Mutating a nanobody against BrxF, variant by variant

The target was the BREX-3 system P-loop-containing protein BrxF, or possibly one domain of it: MVNLDDLIRVSRDNHYKLLTLVGDNPAKVDEITAYLEDKDWEVYDVEENVLDLIEDIPEGKIYLRIGDKIKKWVNTLGDRIVLTNTSILCSPELDKITPLGAFKYLMRGSREAVLFLDARIRDNKAIYSRPGRDDYCEMDLSEVISEQIDNVIIGGDD

The starting binder was a 117-residue nanobody: QVQLVESGGGLVQSGDSLRLSCTASGRPLRRLDLGWYRQAPGKRRELVADINLLLRKTYADSVKGRFTISRDNTKDTVYLQMNSLKPEDTAVYYCNAWSLSSRQDYWGKGTQVTVSS

Co-folded model of the target and the binder:
């Protein structure tokens, strides 16, 4: 078990300050998100924001236009952010930009994030797949601080 | 919780058209992958068509060119336009929704389509 505040502290010392919490645990996502929101982190639902960005794009042109819209949107975000529902970024329609590809290189200096990734850890990679679909992507975790979400606790220090 | 209600099934002649509708409640349709499956007596349930939340469409080979899936997120409704119906299309048609974020399937109760010669 690993304390969330300790993970954040370690992530702040890393070059890319994208603490990546990996796994399928909605209750833990909600608990961590609520804790960070109470500490004034800004919470962004990535799926909802991406769907908002495509509303004005003609159906057949989403593949061509959405990458620039996502990049522009990500540049508008705050310095302490929580990123939820990120799996949409593994979609083939988005040229498999990936959650890490979208955010990692912007989380430097004073900018930091906690990113939830509904995937499995294998050999320092996060593996996202969906049965019967071509939503498969591998994400290299070697440049970020990552942890299995089930191992994360809030509090418990004495 | 997502609830799905199909409509538009019925008895038709070979060569006719039908339009199936499925209305979703509980979550915004825009956040769901949607599909139509069918099951004939004694057969396995098979995919007919799907449309994901980014509007990518997929069709079974047996229905390509005859069936069209579409969605109207403002009405929380997915459609299956079935043209040039054949007796082989006779089945119970099920609406399916899949939540990407929760990894959960939701199924309607189905609507019967019967195509006579």
């Amino acid at each position: 078990m690993v304390n969330l505040d300790d993970l954040i502290r370690v992530s702040r010392d890393n070059h890319y300050k994208l603490l990546t919490l990996v796994g399928d645990n909605p209750a833990k996502v909600d608990e961590i998100t609520a804790y960070l929101e109470d500490k004034d982190w800004e919470v962004y639902d990535v799926e909802e924001n991406v769907l908002d960005l495509i509303e004005d794009i003609p159906e057949g042109k989403i593949y061509l236009r959405i990458g620039d819209k996502i990049k522009k949107w990500v540049n508008t975000l705050g310095d302490r952010i929580v990123l939820t529902n990120t799996s949409i970024l593994c979609s083939p329609e988005l040229d498999k930009i990936t959650p890490l590809g979208a955010f990692k290189y912007l989380m430097r200096g004073s900018r930091e994030a906690v990113l939830f990734l509904d995937a499995r850890i294998r050999d320092n990679k996060a593996i996202y797949s969906r049965p019967g679909r071509d939503d498969y992507c591998e994400m290299d975790l070697s440049e970020v601080i990552s942890e299995q979400i089930d191992n994360v606790i809030i509090g418990g220090d004495d | 919780q997502v609830q799905l209600v199909e409509s538009g099934g019925g008895l038709v002649q070979s060569g006719d058209s039908l339009r199936l509708s499925c209305t979703a409640s509980g979550r915004p349709l825009r956040r769901l992958d949607l599909g139509w499956y069918r099951q004939a007596p004694g057969k396995r349930r098979e995919l007919v068509a799907d449309i994901n939340l980014l509007l990518r469409k997929t069709y079974a080979d047996s229905v390509k060119g005859r069936f069209t899936i579409s969605r109207d997120n403002t009405k929380d409704t997915v459609y299956l336009q079935m043209n040039s119906l054949k007796p082989e299309d006779t089945a119970v048609y099920y609406c399916n929704a899949w939540s990407l974020s929760s990894r959960q399937d939701y199924w309607g109760k189905g609507t019967q389509v019967t195509v006579s010669s």

The site was largely acidic. Target Asp45, Glu47, Glu48, Asp52, Glu59, Glu93, Asp118 and Asp134 lay around a hydrophobic patch of Leu51, Ile88 and Leu94, with the basic Arg130 and Arg133 on a loop. Numbering runs sequentially along each chain, without an antibody scheme. All structures and binding outcomes here were computed, and none was measured in an assay.

The first variant changed binder leucine 55 to tyrosine in CDR2. The predicted outcome was a gain of affinity. Leu55 had packed against target Glu59, and Tyr55 kept that contact while also reaching target Ile62. The larger ring probably covered more hydrophobic surface, apparently outweighing a new approach of like charges between binder Asp33 and target Asp135. This became the running best.

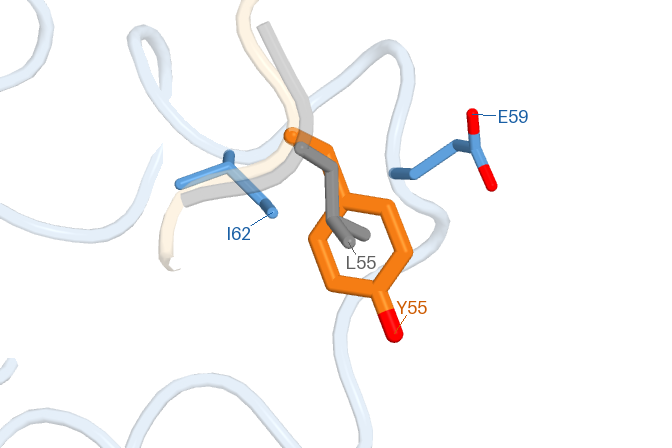
Leucine 55 to tyrosine beside target Glu59 and Ile62, with the old side chain gray, the new one orange and target residues blue. Dashes in these pictures mark polar contacts in a single prediction; the text goes by what most predictions agree on, which may be fewer bonds.

Next came arginine 30 to lysine in CDR1, with leucine 100 to phenylalanine and serine 101 to aspartate in CDR3. This variant was predicted to bind far worse, and it had no reliable pose. Arg30 had formed a salt bridge with target Asp52, packed on target Leu51 and hydrogen-bonded to its backbone, while binder Leu100 had rested on target Ile88. Lysine keeps the charge but offers fewer hydrogen bonds, and an added aspartate may have suited the acidic site poorly.

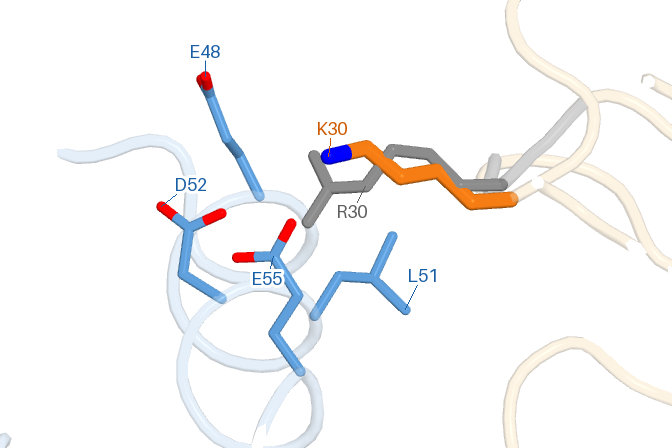
Arginine 30 to lysine, with target Glu48, Leu51, Asp52 and Glu55.

For arginine 30 to serine, aspartate 33 to proline and tyrosine 55 to glycine, the computed verdict was strongly detrimental. The variant could not be placed convincingly. It had given up the side chains that paired with target Asp52 and Arg130 and the ring on target Ile62, and any of those losses could have mattered.

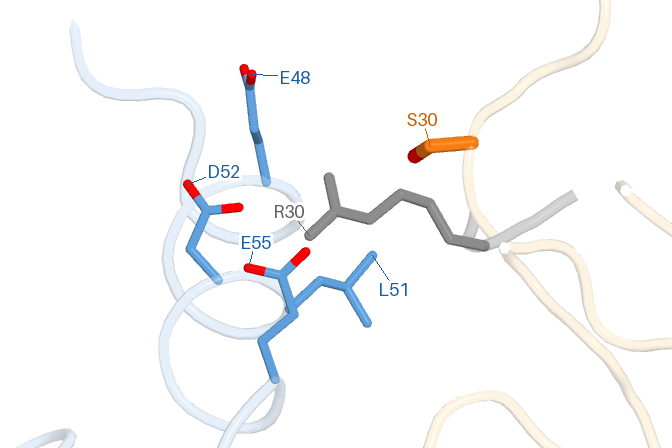
Arginine 30 to serine, laid onto the earlier design's pose, with target Glu48, Leu51, Asp52 and Glu55.

Changing arginine 30 to lysine, arginine 31 to glutamine and arginine 56 to asparagine made the modelled binder much less sticky, with no dependable pose. Binder Arg31 had bridged to target Asp45 and Glu47, and binder Arg56 to target Glu93 and Asp134. Neutral amides cannot form salt bridges, which probably counted against them here.

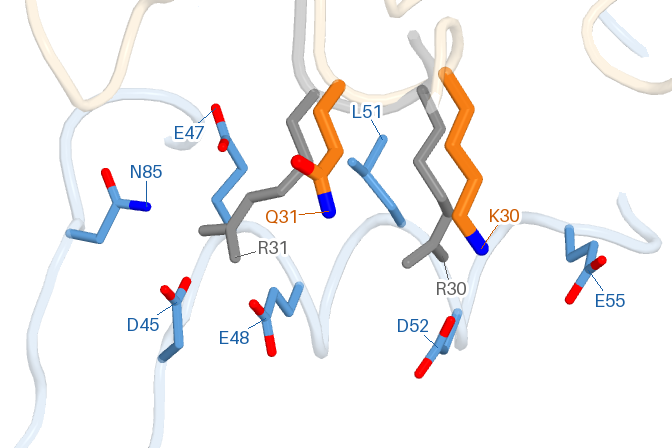
Arginine 30 to lysine and arginine 31 to glutamine, with target Asp45, Glu47, Glu48, Leu51, Asp52 and Glu55.

Against the running best, arginine 30 to leucine, arginine 31 to histidine and leucine 53 to phenylalanine were predicted to leave a far poorer binder. Its placement was uncertain. CDR1 had lost positive charge, and a rigid ring may have fitted badly where binder Leu53 had nestled against target Glu47, Leu51 and Ile88.

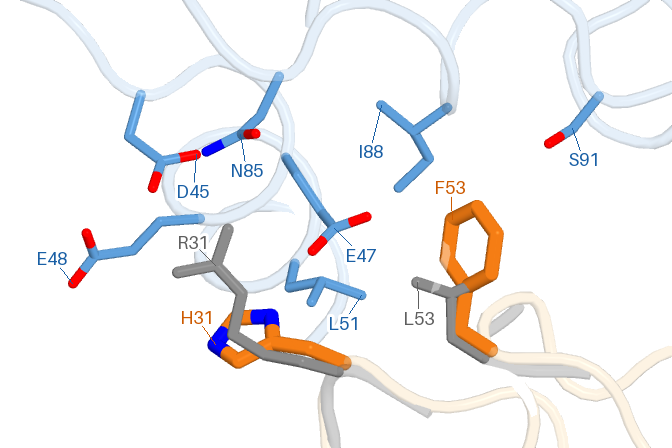
Arginine 31 to histidine and leucine 53 to phenylalanine, laid onto the earlier design's pose, with target Asp45, Glu47, Leu51 and Ile88.

With arginine 30 to tyrosine, leucine 54 to isoleucine and tyrosine 55 to leucine, estimated affinity was far below that of the running best, and no clear pose emerged. Binder Leu54 had sat among target Ile54, Ile88, Glu93 and Leu94, where a differently branched side chain might not fit. The variant also lacked the Arg30 charge and undid the earlier tyrosine mutation.

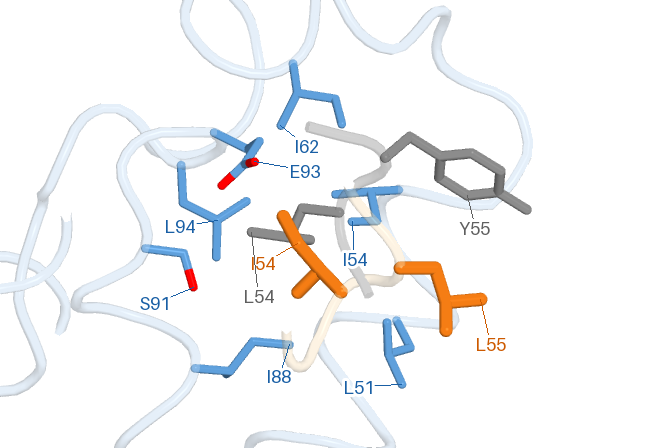
Leucine 54 to isoleucine and tyrosine 55 to leucine, with target Ile54, Ile62, Ile88, Glu93 and Leu94.

The next variant combined leucine 32 to phenylalanine, leucine 53 to methionine and arginine 103 to lysine. The prediction was a gain of affinity. Binder Lys103 kept the salt bridge to target Asp118 and added one to target Asp24, though it no longer packed on Asp118. Met53 held target Glu47 and Leu51 but not Ile88, and position 32 had no steady contact before or after. Binder Asp33 also ceased to crowd target Asp135. Better charge pairing was a plausible cause, though no mutation was isolated, and all three were carried forward.

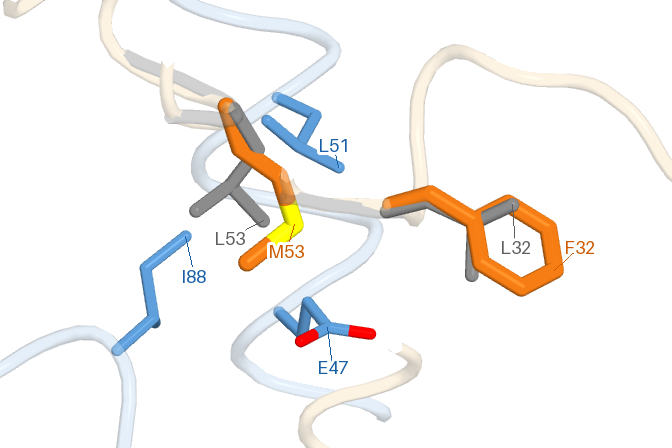
Leucine 53 to methionine and leucine 32 to phenylalanine, with target Glu47, Leu51 and Ile88.

Then came aspartate 50 to leucine, leucine 54 to serine and serine 101 to arginine, a variant expected to bind far worse. It found no trustworthy pose. Binder Asp50 had paired with target Arg133, which leucine cannot do, and a small polar serine at 54 probably left the hydrophobic patch underfilled.

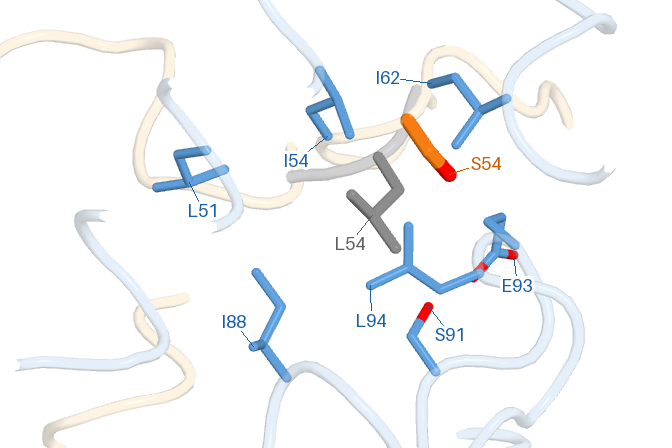
Leucine 54 to serine, with target Leu51, Ile54, Ile88, Glu93 and Leu94.

Asparagine 52 to tyrosine, leucine 54 to tyrosine and arginine 56 to asparagine drew a strongly detrimental computed verdict. The pose was unresolved. Binder Asn52 had hydrogen-bonded to target Glu93, and binder Arg56 had bridged to target Asp134. Bulky rings may have crowded this part of CDR2 just as it lost a useful charge.

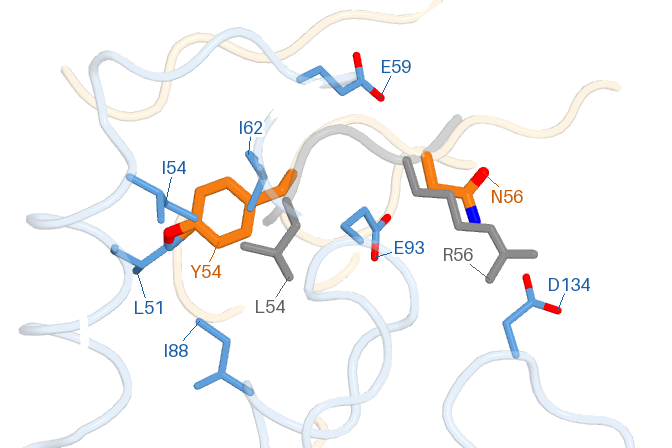
Leucine 54 to tyrosine and arginine 56 to asparagine, with target Ile54, Ile88, Glu93 and Asp134.

Lysine 57 to arginine, serine 101 to alanine and aspartate 105 to glutamate made the binder stickier in the prediction. The contacts did not explain why. Binder Arg57 bridged to target Glu59 as lysine had, position 101 still only grazed target Glu47 and Asn85, and position 105 still had no steady partner. All three joined the running best.

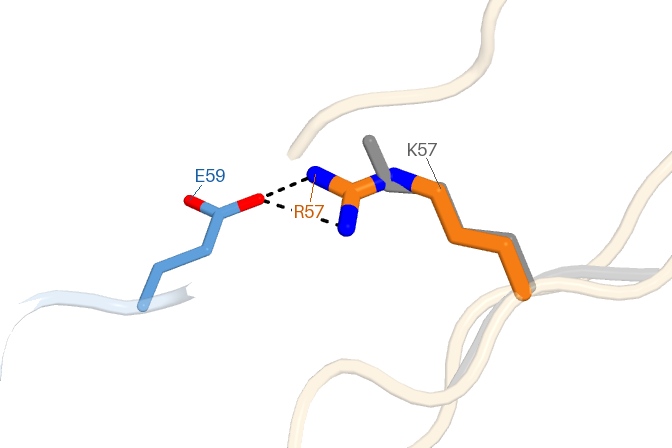
Lysine 57 to arginine, with target Glu59.

Arginine 31 to tyrosine, leucine 100 to tyrosine and lysine 103 to arginine were predicted to give a much poorer binder than the running best, with no settled pose. Tyrosine could not replace the salt bridges from binder Arg31 to target Asp45, Glu47 and Glu48, and it may have been too large where Leu100 had met target Ser87 and Ile88. Arginine at 103 had been tolerated earlier, making it a less likely cause.

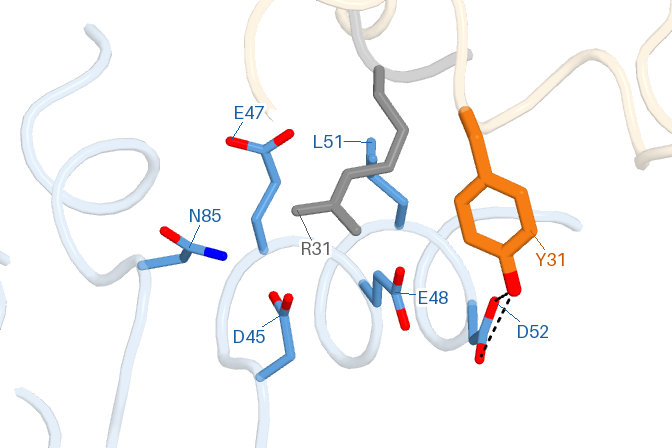
Arginine 31 to tyrosine, with target Asp45, Glu47, Glu48 and Leu51.

For arginine 31 to tyrosine, tyrosine 55 to isoleucine and leucine 100 to valine, estimated affinity was far lower than the running best's. Binder Tyr31 packed on target Glu48 and Leu51, but the arginine's salt bridges were gone. Ile55 kept target Glu59 without reaching Ile62, and the shorter Val100 only brushed the surface. Binder Met53 lost a touch on target Ile88, and binder Leu54 one on target Ile54. A new bridge from binder Asp33 to target Arg133 evidently did not compensate.

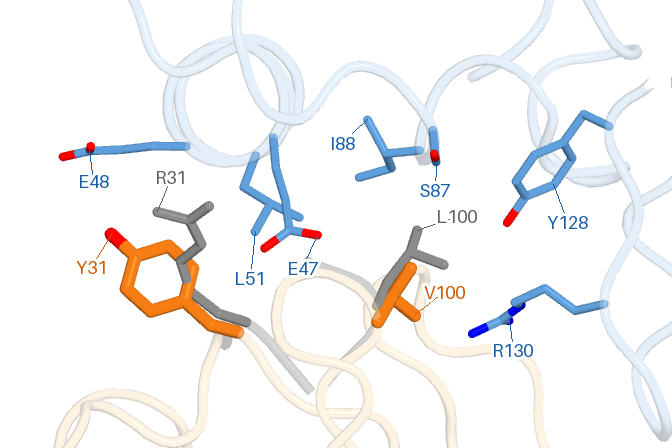
Arginine 31 to tyrosine and leucine 100 to valine, with target Glu47, Glu48, Leu51, Ser87 and Ile88.

The next mutation was tryptophan 98 to aspartate in CDR3. The predicted outcome was a loss of affinity. Trp98 had packed against target Arg130, whereas Asp98 made no steady contact despite its complementary charge. The bridges from binder Asp33 to target Arg130 and from binder Asp50 to target Arg133 vanished too, suggesting that the ring had helped hold that loop in position.

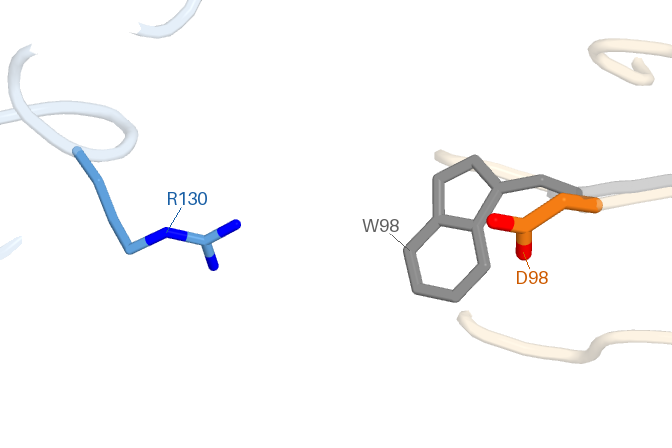
Tryptophan 98 to aspartate, with target Arg130.

The variant with leucine 29 to isoleucine, threonine 58 to isoleucine and serine 102 to threonine was predicted to bind better. Positions 29 and 102 had no steady target contact either way, and Ile58 made only a faint new one with target Asp134. Binder Arg56 gained packing on target Pro92 but lost a bridge to Glu93, and binder Met53 lost contact with target Ile88. These shifts offered no clear explanation. The three mutations were kept.

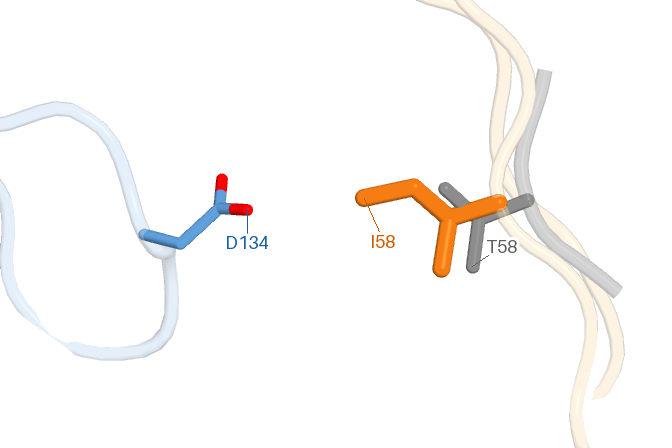
Threonine 58 to isoleucine, with target Asp134.

On arginine 30 to leucine, methionine 53 to arginine and tryptophan 98 to glutamine, the computed verdict was heavily detrimental. No credible pose was found. Leucine could not bridge to target Glu48 and Asp52 as Arg30 had, a charge now sat where Met53 had packed on target Leu51, and the ring against target Arg130 was gone. Each could have contributed.

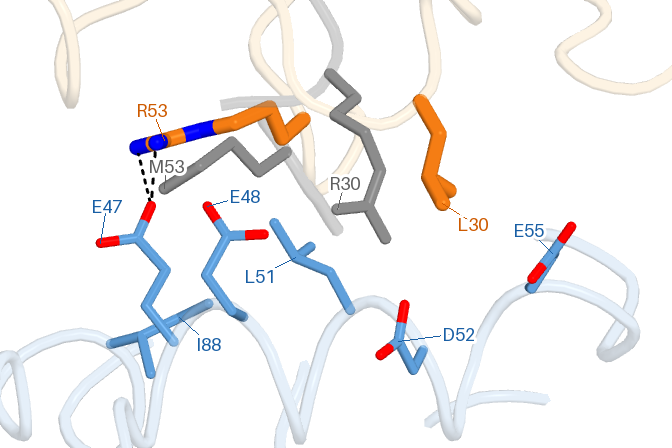
Methionine 53 to arginine and arginine 30 to leucine, with target Glu47, Glu48, Leu51 and Asp52.

Leucine 54 to proline, tyrosine 55 to arginine and arginine 56 to leucine left the modelled binder far less sticky and without a firm pose. Proline may have distorted CDR2 over the hydrophobic patch, while the ring on target Ile62 and the charge facing target Asp134 were both removed.

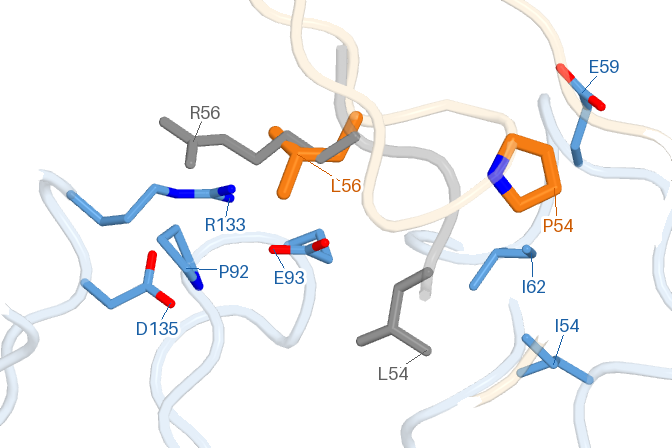
Leucine 54 to proline and arginine 56 to leucine, laid onto the earlier design's pose, with target Ile54, Pro92, Glu93 and Arg133.

The best design overall carried Ile29, Phe32, Met53, Tyr55, Arg57, Ile58, Ala101, Thr102, Lys103 and Glu105. It was predicted, with a confident interface, to bind far better than the start: QVQLVESGGGLVQSGDSLRLSCTASGRPIRRFDLGWYRQAPGKRRELVADINMLYRRIYADSVKGRFTISRDNTKDTVYLQMNSLKPEDTAVYYCNAWSLATKQEYWGKGTQVTVSS

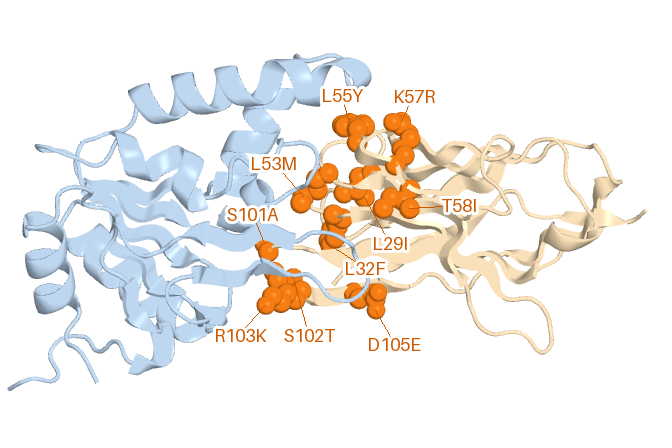
The final complex, with the target pale blue, the binder pale orange and side chains differing from the start as orange spheres.

For this target, the predictions favored positive side chains facing the acidic surface. Binder Arg30 and Arg31 served the cluster of target Asp45, Glu47, Glu48 and Asp52, Arg56 met Asp134, Arg57 met Glu59, and Lys103 met Asp24 and Asp118. The hydrophobic patch suited nonaromatic, greasy residues, namely binder Met53, Leu54 and Leu100, with Tyr55 reaching target Ile62 and Asn52 hydrogen-bonding to target Glu93. Target Arg130 and Arg133 suited binder Asp33 and Asp50, with the Trp98 ring against Arg130.

The predictions argued against replacing binder Arg30, Arg31 or Arg56, reshaping Leu54 or Leu100, or giving up the rings at 55 and 98. Only tyrosine at 55 and aspartate at 98 were tested alone, so the other preferences remained inferences from grouped mutations.